# An antibody against a Bacillus sigma factor

The target is a sigma-70 family RNA polymerase sigma factor from Bacillus, possibly just one domain of it. Sigma factors direct bacterial RNA polymerase to promoters. The site is a mostly helical surface with a short loop, where basic side chains lie among hydrophobic ones.

Target sequence: LEQSAISIQQGDIELQNALIEQYKPFVAKTVSSVCNRYIDEKDDEFSIGLIAFNEAIEKYSAEKGNSLLAFAELIIKRKVIDYIRKEARNAPT

The starting binder, an antibody Fv: VH: EVQLQQSGTVLARPGASVKMSCEASGYTFTRYKMHWLKKRPGQGLEWIGTIFPYDGDTSYNQRFKGKAKLTAVTSTSTAYMELSSLTNEDSAVYYCTRFSYTIRTGKYDDYWGQGTTLTVSS VL: DIQMTQTTSSLSASLGDRVTISCRASQDLLYSLTWYQQKPDGTVKLLIYYADDLESGVPSRFSGSGSGTDYSLTISNLEQEDVANYFCQQNLFPPWTFGGGTKLEIK

Modelled complex:
């Protein structure tokens, strides 16, 4: 997985698309852990998580000593939480 | 209206097992995670575990693995927690809770059962 | 495990006062911090989610603030009904952990 991220960072777009598709269940599960409800591809939260997963692949560095999935989990959670807080400020009552 | 109705007070002896319930109404039971918490007098809350009734998936606090077992019956919209090998340390109030956020509604939902008191006495 | 600390276990204040209750985490929570109120009768009510967002139906005299590892709950213009135990919870990573609580009394 980590070697795949390195190849993607070097421009392997076909591998990037395959990896994102393969890991959609991981994204859904991670987003569900924040929202505490059923999440599938139709949910706005899933789309936010998927963008975050792609960002994690692009920014991953093995020098930081964590796995790609551990790094991705944090990035997904941060992005979803940030979005929820932004939306909460606009929600009355 | 969302309601979580918990089963009544339990008196138990050390070494026994008990099974308590949390009956959900007012929402689609299978689409939301259910959490279980323990509260002892004079102490803070502890998270016991979470069950997702959609697929029965569970996660547990390591401190409660082997002590607590979470199940759900979707036909009756009821979550259950079984506590085994009871000791005085298990005397507490136990809550089921449902927390969730939905971007489309912008709503953070927080619902608690009324609590089930368990007393373990020798 | 993320440890949550509320160093003040009890607090005594007068009606109309402004009080601040602190909560510290052993690591950055990314604002994933919830405040609860437990009344003397045992009922629990969520006050603040994600550090500073007020739950619907909670009076505006309650507010949350903080970031990183340090968070606070502020109650302005204290009322008799605010006599309760207040505790924080992190919900970033399991196990979900709670502060030990701060019991607020009116003198």

Residues are numbered sequentially along each chain, not by an antibody convention. Every structure and binding effect here is computed, not measured. Each step is compared with the reference, the best design up to that point.

At the outset, the heavy chain covers the target's N36, R37 and Y38 loop and reaches its E45, Y83 and I84. The light chain lies along the target's helical stretch from L74 to A88.

## CDR-H3 against the target's loop and helices

With heavy-chain F99N, would the binder hold the target more firmly?

Prediction: yes, more firmly. The phenylalanine only grazes the target's C35 and N36, whereas asparagine forms a hydrogen bond to N36. A small amide probably suits this polar neighbour better than a bulky ring with little to rest on. The swap joins the reference.

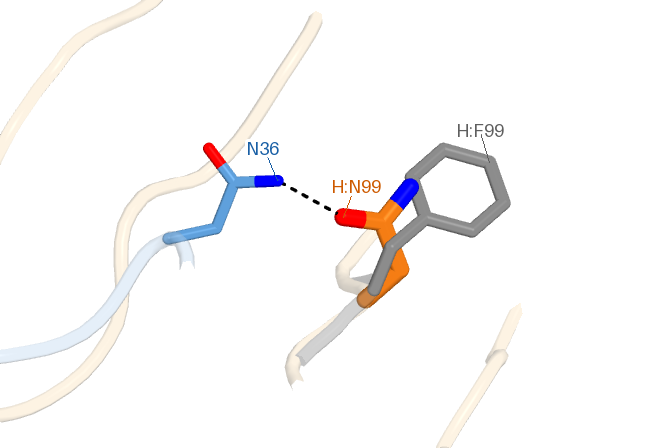
Heavy-chain F99N beside the target's N36, with the old side chain in gray, the new one in orange and target residues in blue. These views use one predicted model apiece and draw its polar contacts as dashes; the text goes by what most predictions agree on, which may be fewer bonds.

Is heavy-chain I103L worth making?

Prediction: not for binding, as little change is expected. Both isomers lie against the target's E45 and Y83 and make a backbone hydrogen bond to E45. Leucine also reaches the target's D44 and E87, but a hydrocarbon may gain little from touching acidic residues. The reference keeps isoleucine.

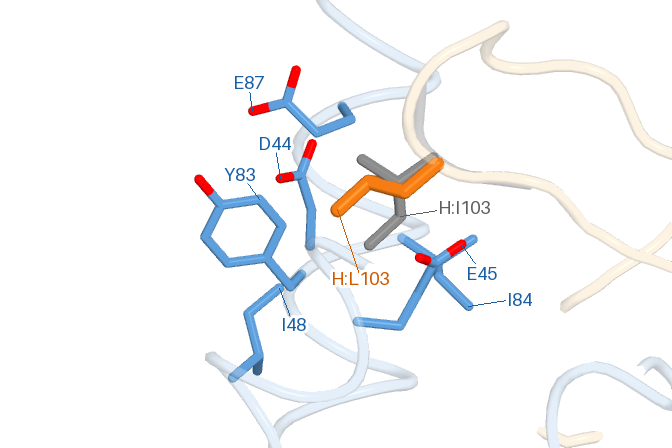
Heavy-chain I103L among the target's D44, E45, Y83 and E87.

Does heavy-chain Y101H make binding weaker or stronger?

Prediction: weaker. The tyrosine rests on the target's I84, with backbone hydrogen bonds to C35 and R37. Histidine keeps the I84 and R37 contacts but loses the C35 bond. Its smaller, more polar ring may be a poorer partner for isoleucine. Tyrosine stays.

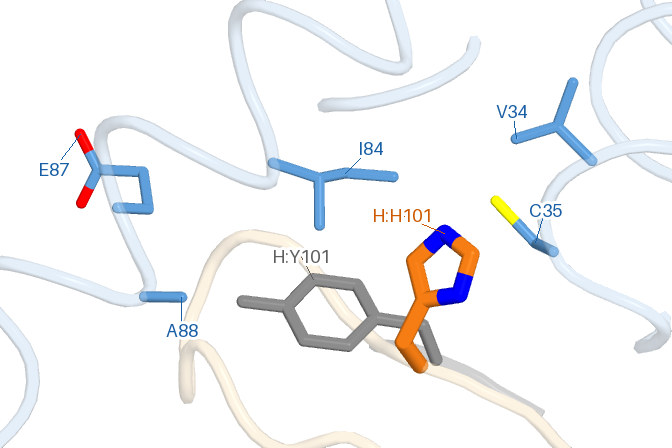
Heavy-chain Y101H near the target's V34, C35 and I84.

Does heavy-chain Y101F make this a better binder?

Prediction: no, it is much the same. Phenylalanine keeps the target's I84 and R37 as partners, and heavy-chain I103 picks up a contact with the target's D44. The C35 bond is missing here too, so its loss alone is unlikely to explain the histidine result. The six-membered ring seems to matter more than the hydroxyl. The reference is unchanged.

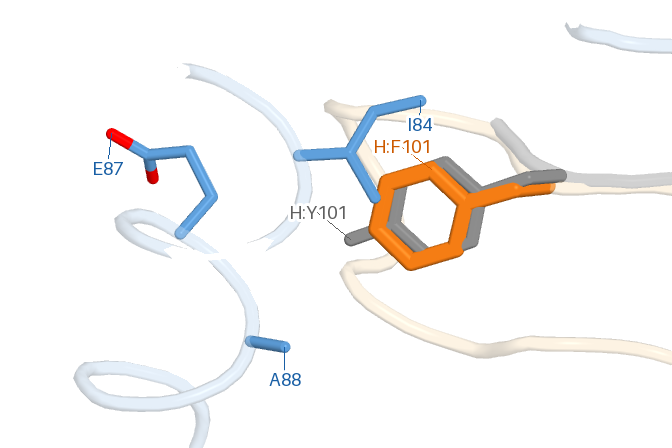
Heavy-chain Y101F with the target's I84, E87 and A88.

## The helical face around K77, I81 and I84

Is binding enhanced by light-chain F93L?

Prediction: no, it is diminished. In the reference, this CDR-L3 ring lies across the target's E73, L74 and K77. Leucine merely brushes K77, and neighbouring light-chain L92 stops packing against that lysine. Being hydrophobic is apparently not enough without the ring's reach and breadth. The swap is dropped.

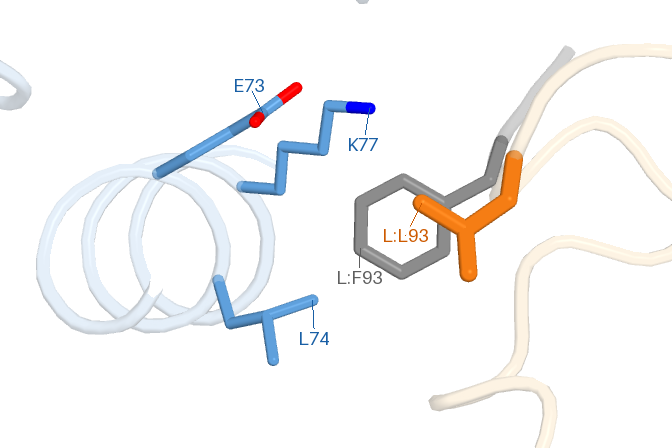
Light-chain F93L facing the target's E73, L74 and K77.

Would the grip be firmer with light-chain L30W?

Prediction: no, about as firm as before. The CDR-L1 leucine sits against the target's L74 and R78. Tryptophan keeps R78, gives up L74, and reaches I81 and D82, forming a hydrogen bond to the latter. The new contacts may simply offset the lost one. Leucine remains.

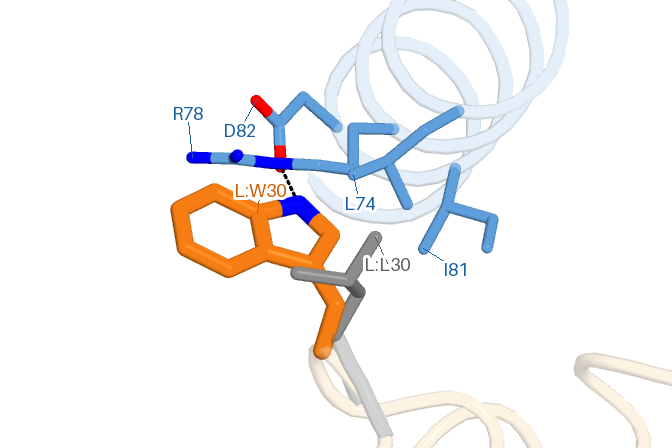
Light-chain L30W among the target's L74, R78, I81 and D82.

What about heavy-chain Y101R: is it worthwhile?

Prediction: probably not, since binding is expected to fall. Arginine preserves the backbone hydrogen bonds to the target's C35 and R37 but no longer packs against I84. A new contact between heavy-chain I103 and the target's E87 does not make up the difference. Taken with histidine and phenylalanine, this suggests that the position needs a largely nonpolar ring. The reference keeps tyrosine.

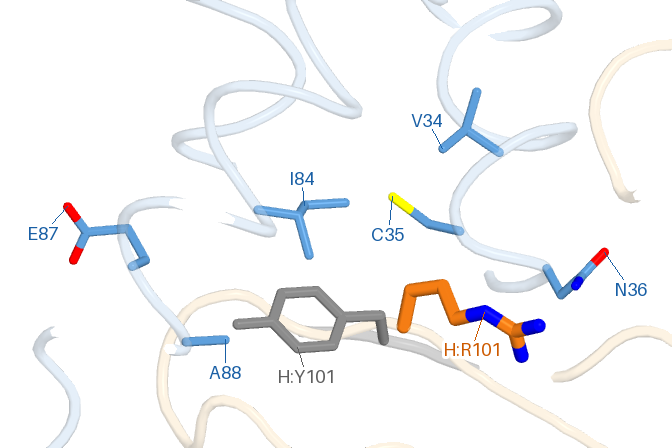
Heavy-chain Y101R near the target's C35, I84 and E87.

Weaker or stronger: the binder with light-chain Y50H?

Prediction: weaker. This CDR-L2 tyrosine spans the target's I81, I84 and R85, with a backbone hydrogen bond to R85. Histidine retains all of that except the I81 contact. It is probably too small and polar to cover both isoleucines, and it is not carried forward.

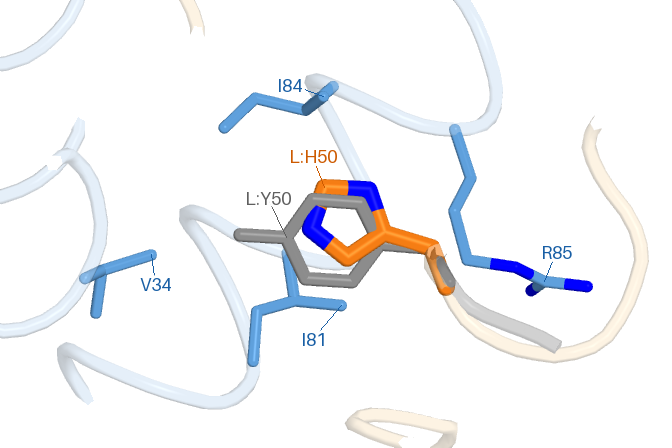
Light-chain Y50H against the target's I81, I84 and R85.

Is the binder any better for light-chain L30K?

Prediction: no, it is far worse. Where leucine nestles against the target's L74 and R78, lysine only skims L74 and I81. Light-chain L92 also loses its packing on the target's K77, and light-chain F93 its contact with E73. A positive charge near the target's K77 and R78 is a plausible cause, since uncharged tryptophan is tolerated. Leucine stays.

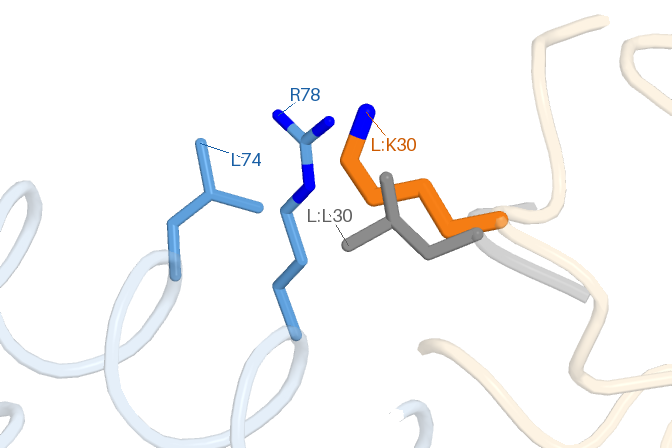
Light-chain L30K beside the target's L74 and R78.

Does light-chain Y50R enhance binding?

Prediction: no, binding is greatly diminished. The tyrosine covers the target's I81, I84 and R85, but the arginine cannot be placed reliably, so its contacts are unknown. A charge over two isoleucines and next to another arginine would plausibly be unfavourable. The reference keeps tyrosine.

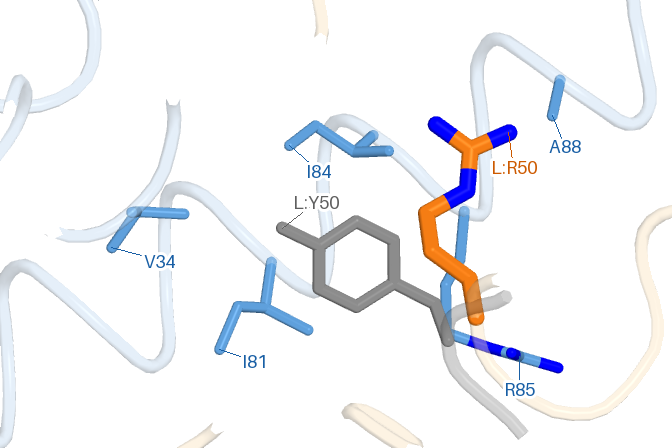
Light-chain Y50R with the target's I81, I84 and R85.

## CDR-L2 and the two CDR3 loops

With light-chain D53L, would the target be held more tightly?

Prediction: yes, more tightly. The CDR-L2 aspartate touches the target's A88 but forms no salt bridge, despite the arginines nearby. Leucine packs against both A88 and R85. Alanine's methyl group and the hydrocarbon stem of arginine likely suit a nonpolar partner better. The swap enters the reference.

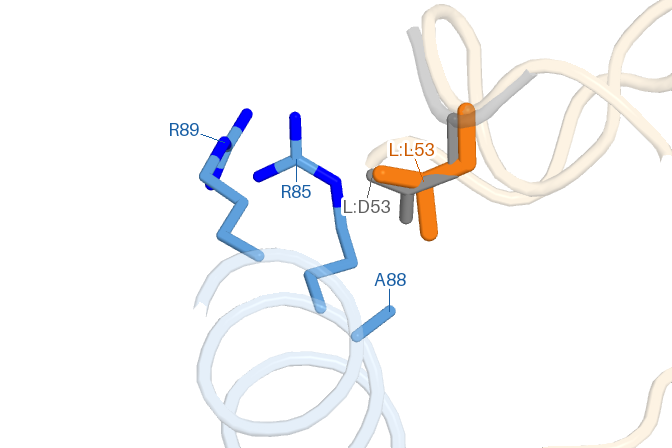
Light-chain D53L near the target's R85, A88 and R89.

Is heavy-chain Y101F worth making on this new reference?

Prediction: not for binding, with no real change expected. This time phenylalanine keeps the backbone hydrogen bonds to both C35 and R37 of the target, along with the packing on I84. Again the hydroxyl looks dispensable. With nothing gained, tyrosine stays.

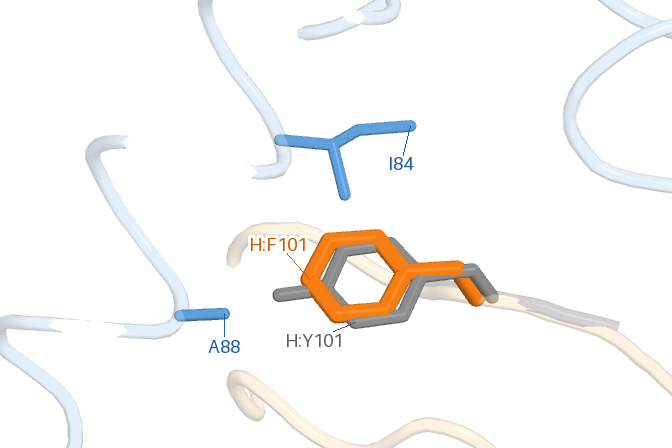
Heavy-chain Y101F beside the target's I84 and A88.

Is binding weaker or stronger with heavy-chain T102S and light-chain L92I together?

Prediction: stronger. Serine still lies against the target's R37 but lacks threonine's hydrogen bond to it. Isoleucine keeps leucine's packing and backbone hydrogen bond with the target's K77, and adds I81.

Other contacts shift as well. Light-chain L30 gains the target's K77, and light-chain W96 gains N36. Light-chain F93 loses the target's E73 and K77, and heavy-chain R104 loses a salt bridge to D44. Better nonpolar packing may outweigh these losses, but neither swap is tested alone, so neither can take the credit. Both join the reference.

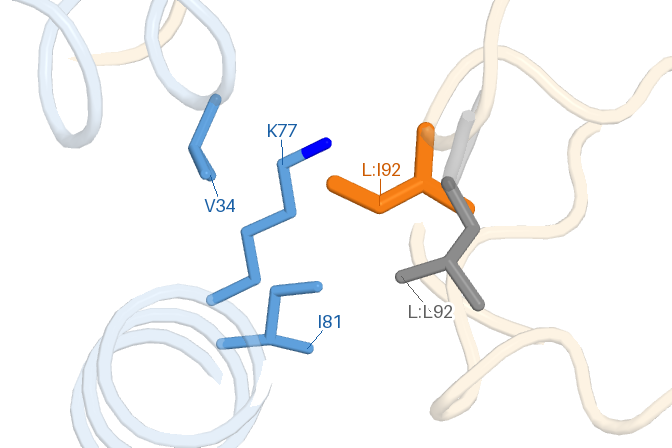
Light-chain L92I with the target's V34, K77 and I81.

## CDR-L1 and CDR-L3

Does light-chain Y31R improve the binder?

Prediction: no, it is about the same. Like the CDR-L1 tyrosine, arginine lies against the target's R85, though it brings two positive charges close together. Meanwhile light-chain L30 gains the target's L74, and light-chain I92 gains V34. These contacts may offset any repulsion. The reference keeps tyrosine.

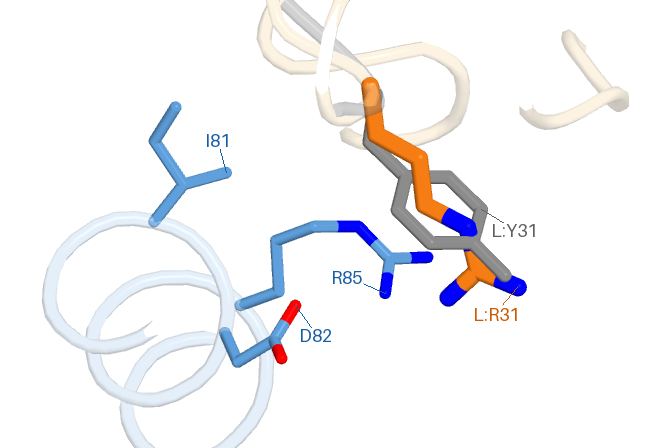
Light-chain Y31R near the target's I81, D82 and R85.

Is binding enhanced in the light-chain W96Y variant?

Prediction: no, it is essentially unaltered. The CDR-L3 tryptophan rests on the target's N36, while tyrosine only brushes S33. Light-chain F93 regains the target's K77 as light-chain I92 loses I81. Either these changes balance or the N36 packing counts for little. Tryptophan remains.

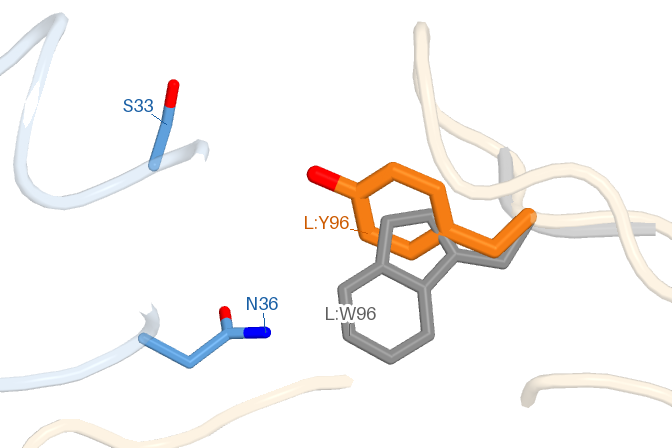
Light-chain W96Y beside the target's S33 and N36.

Would light-chain D28S and F93L together give a firmer hold?

Prediction: no, a looser one. In CDR-L1, the aspartate forms a salt bridge with the target's R78, whereas serine finds no lasting partner. At light-chain position 93, phenylalanine packs on the target's L74, but leucine just grazes K77. Light-chain L30, I92 and W96 also lose their packing on the target's K77, I81 and N36, respectively.

F93L alone is unfavourable on an earlier reference, so it probably contributes here, but the cost of losing the salt bridge cannot be separated out. Neither swap is kept.

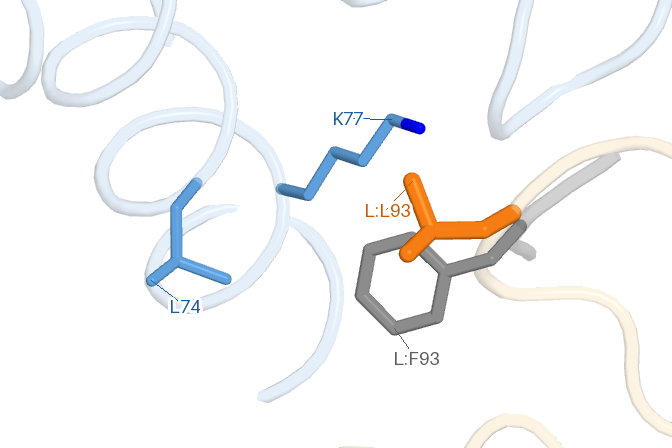
Light-chain F93L facing the target's L74 and K77.

## The whole interface

The best design carries heavy-chain F99N and T102S with light-chain D53L and L92I. It is predicted to bind far better than the starting antibody, and its interface is modelled with confidence.

Final sequence: VH: EVQLQQSGTVLARPGASVKMSCEASGYTFTRYKMHWLKKRPGQGLEWIGTIFPYDGDTSYNQRFKGKAKLTAVTSTSTAYMELSSLTNEDSAVYYCTRNSYSIRTGKYDDYWGQGTTLTVSS VL: DIQMTQTTSSLSASLGDRVTISCRASQDLLYSLTWYQQKPDGTVKLLIYYADLLESGVPSRFSGSGSGTDYSLTISNLEQEDVANYFCQQNIFPPWTFGGGTKLEIK

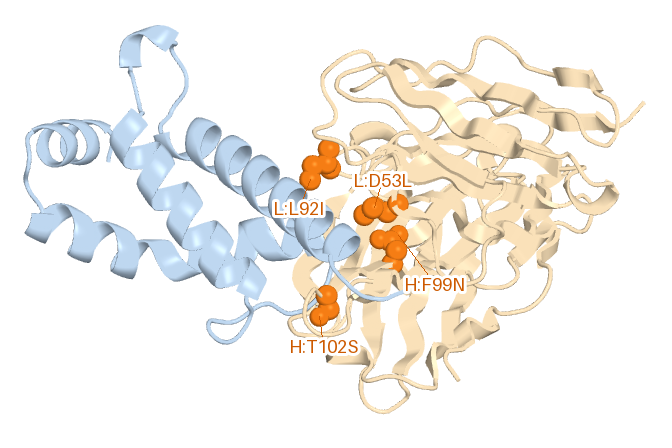
The final complex, with the target in pale blue, the binder in pale orange and the side chains that differ from the start as orange spheres.

At the target's loop, the predictions favor a small hydrogen-bonding side chain at heavy-chain 99, facing N36. Around it, heavy-chain R31, K33 and Y101 make backbone hydrogen bonds to the loop, and heavy-chain F52 and Y54 pack on the target's Y38. Of these, only Y101 is varied.

On the helical face, the predictions favor broad, largely nonpolar side chains. That means tyrosine or phenylalanine at heavy-chain 101 against the target's I84, tyrosine at light-chain 50 across I81, I84 and R85, and phenylalanine at light-chain 93 over L74. Leucine suits light-chain 53, while light-chain 30 accepts leucine or tryptophan and heavy-chain 103 accepts isoleucine or leucine. Light-chain I92 and heavy-chain S102 are supported only as a pair. Light-chain D28 forms a salt bridge with the target's R78, and light-chain D52 with R85 and R89, though their individual value is untested.

The predictions argue against trading the rings at heavy-chain 101 and light-chain 50 for histidine, or the ring at light-chain 93 for leucine. They also disfavor positive charge at heavy-chain 101 and especially at light-chain 30 and 50, although light-chain 31 tolerates it. Much of this basic surface appears best met by uncharged side chains that cover its hydrophobic residues and the stems of its lysine and arginines.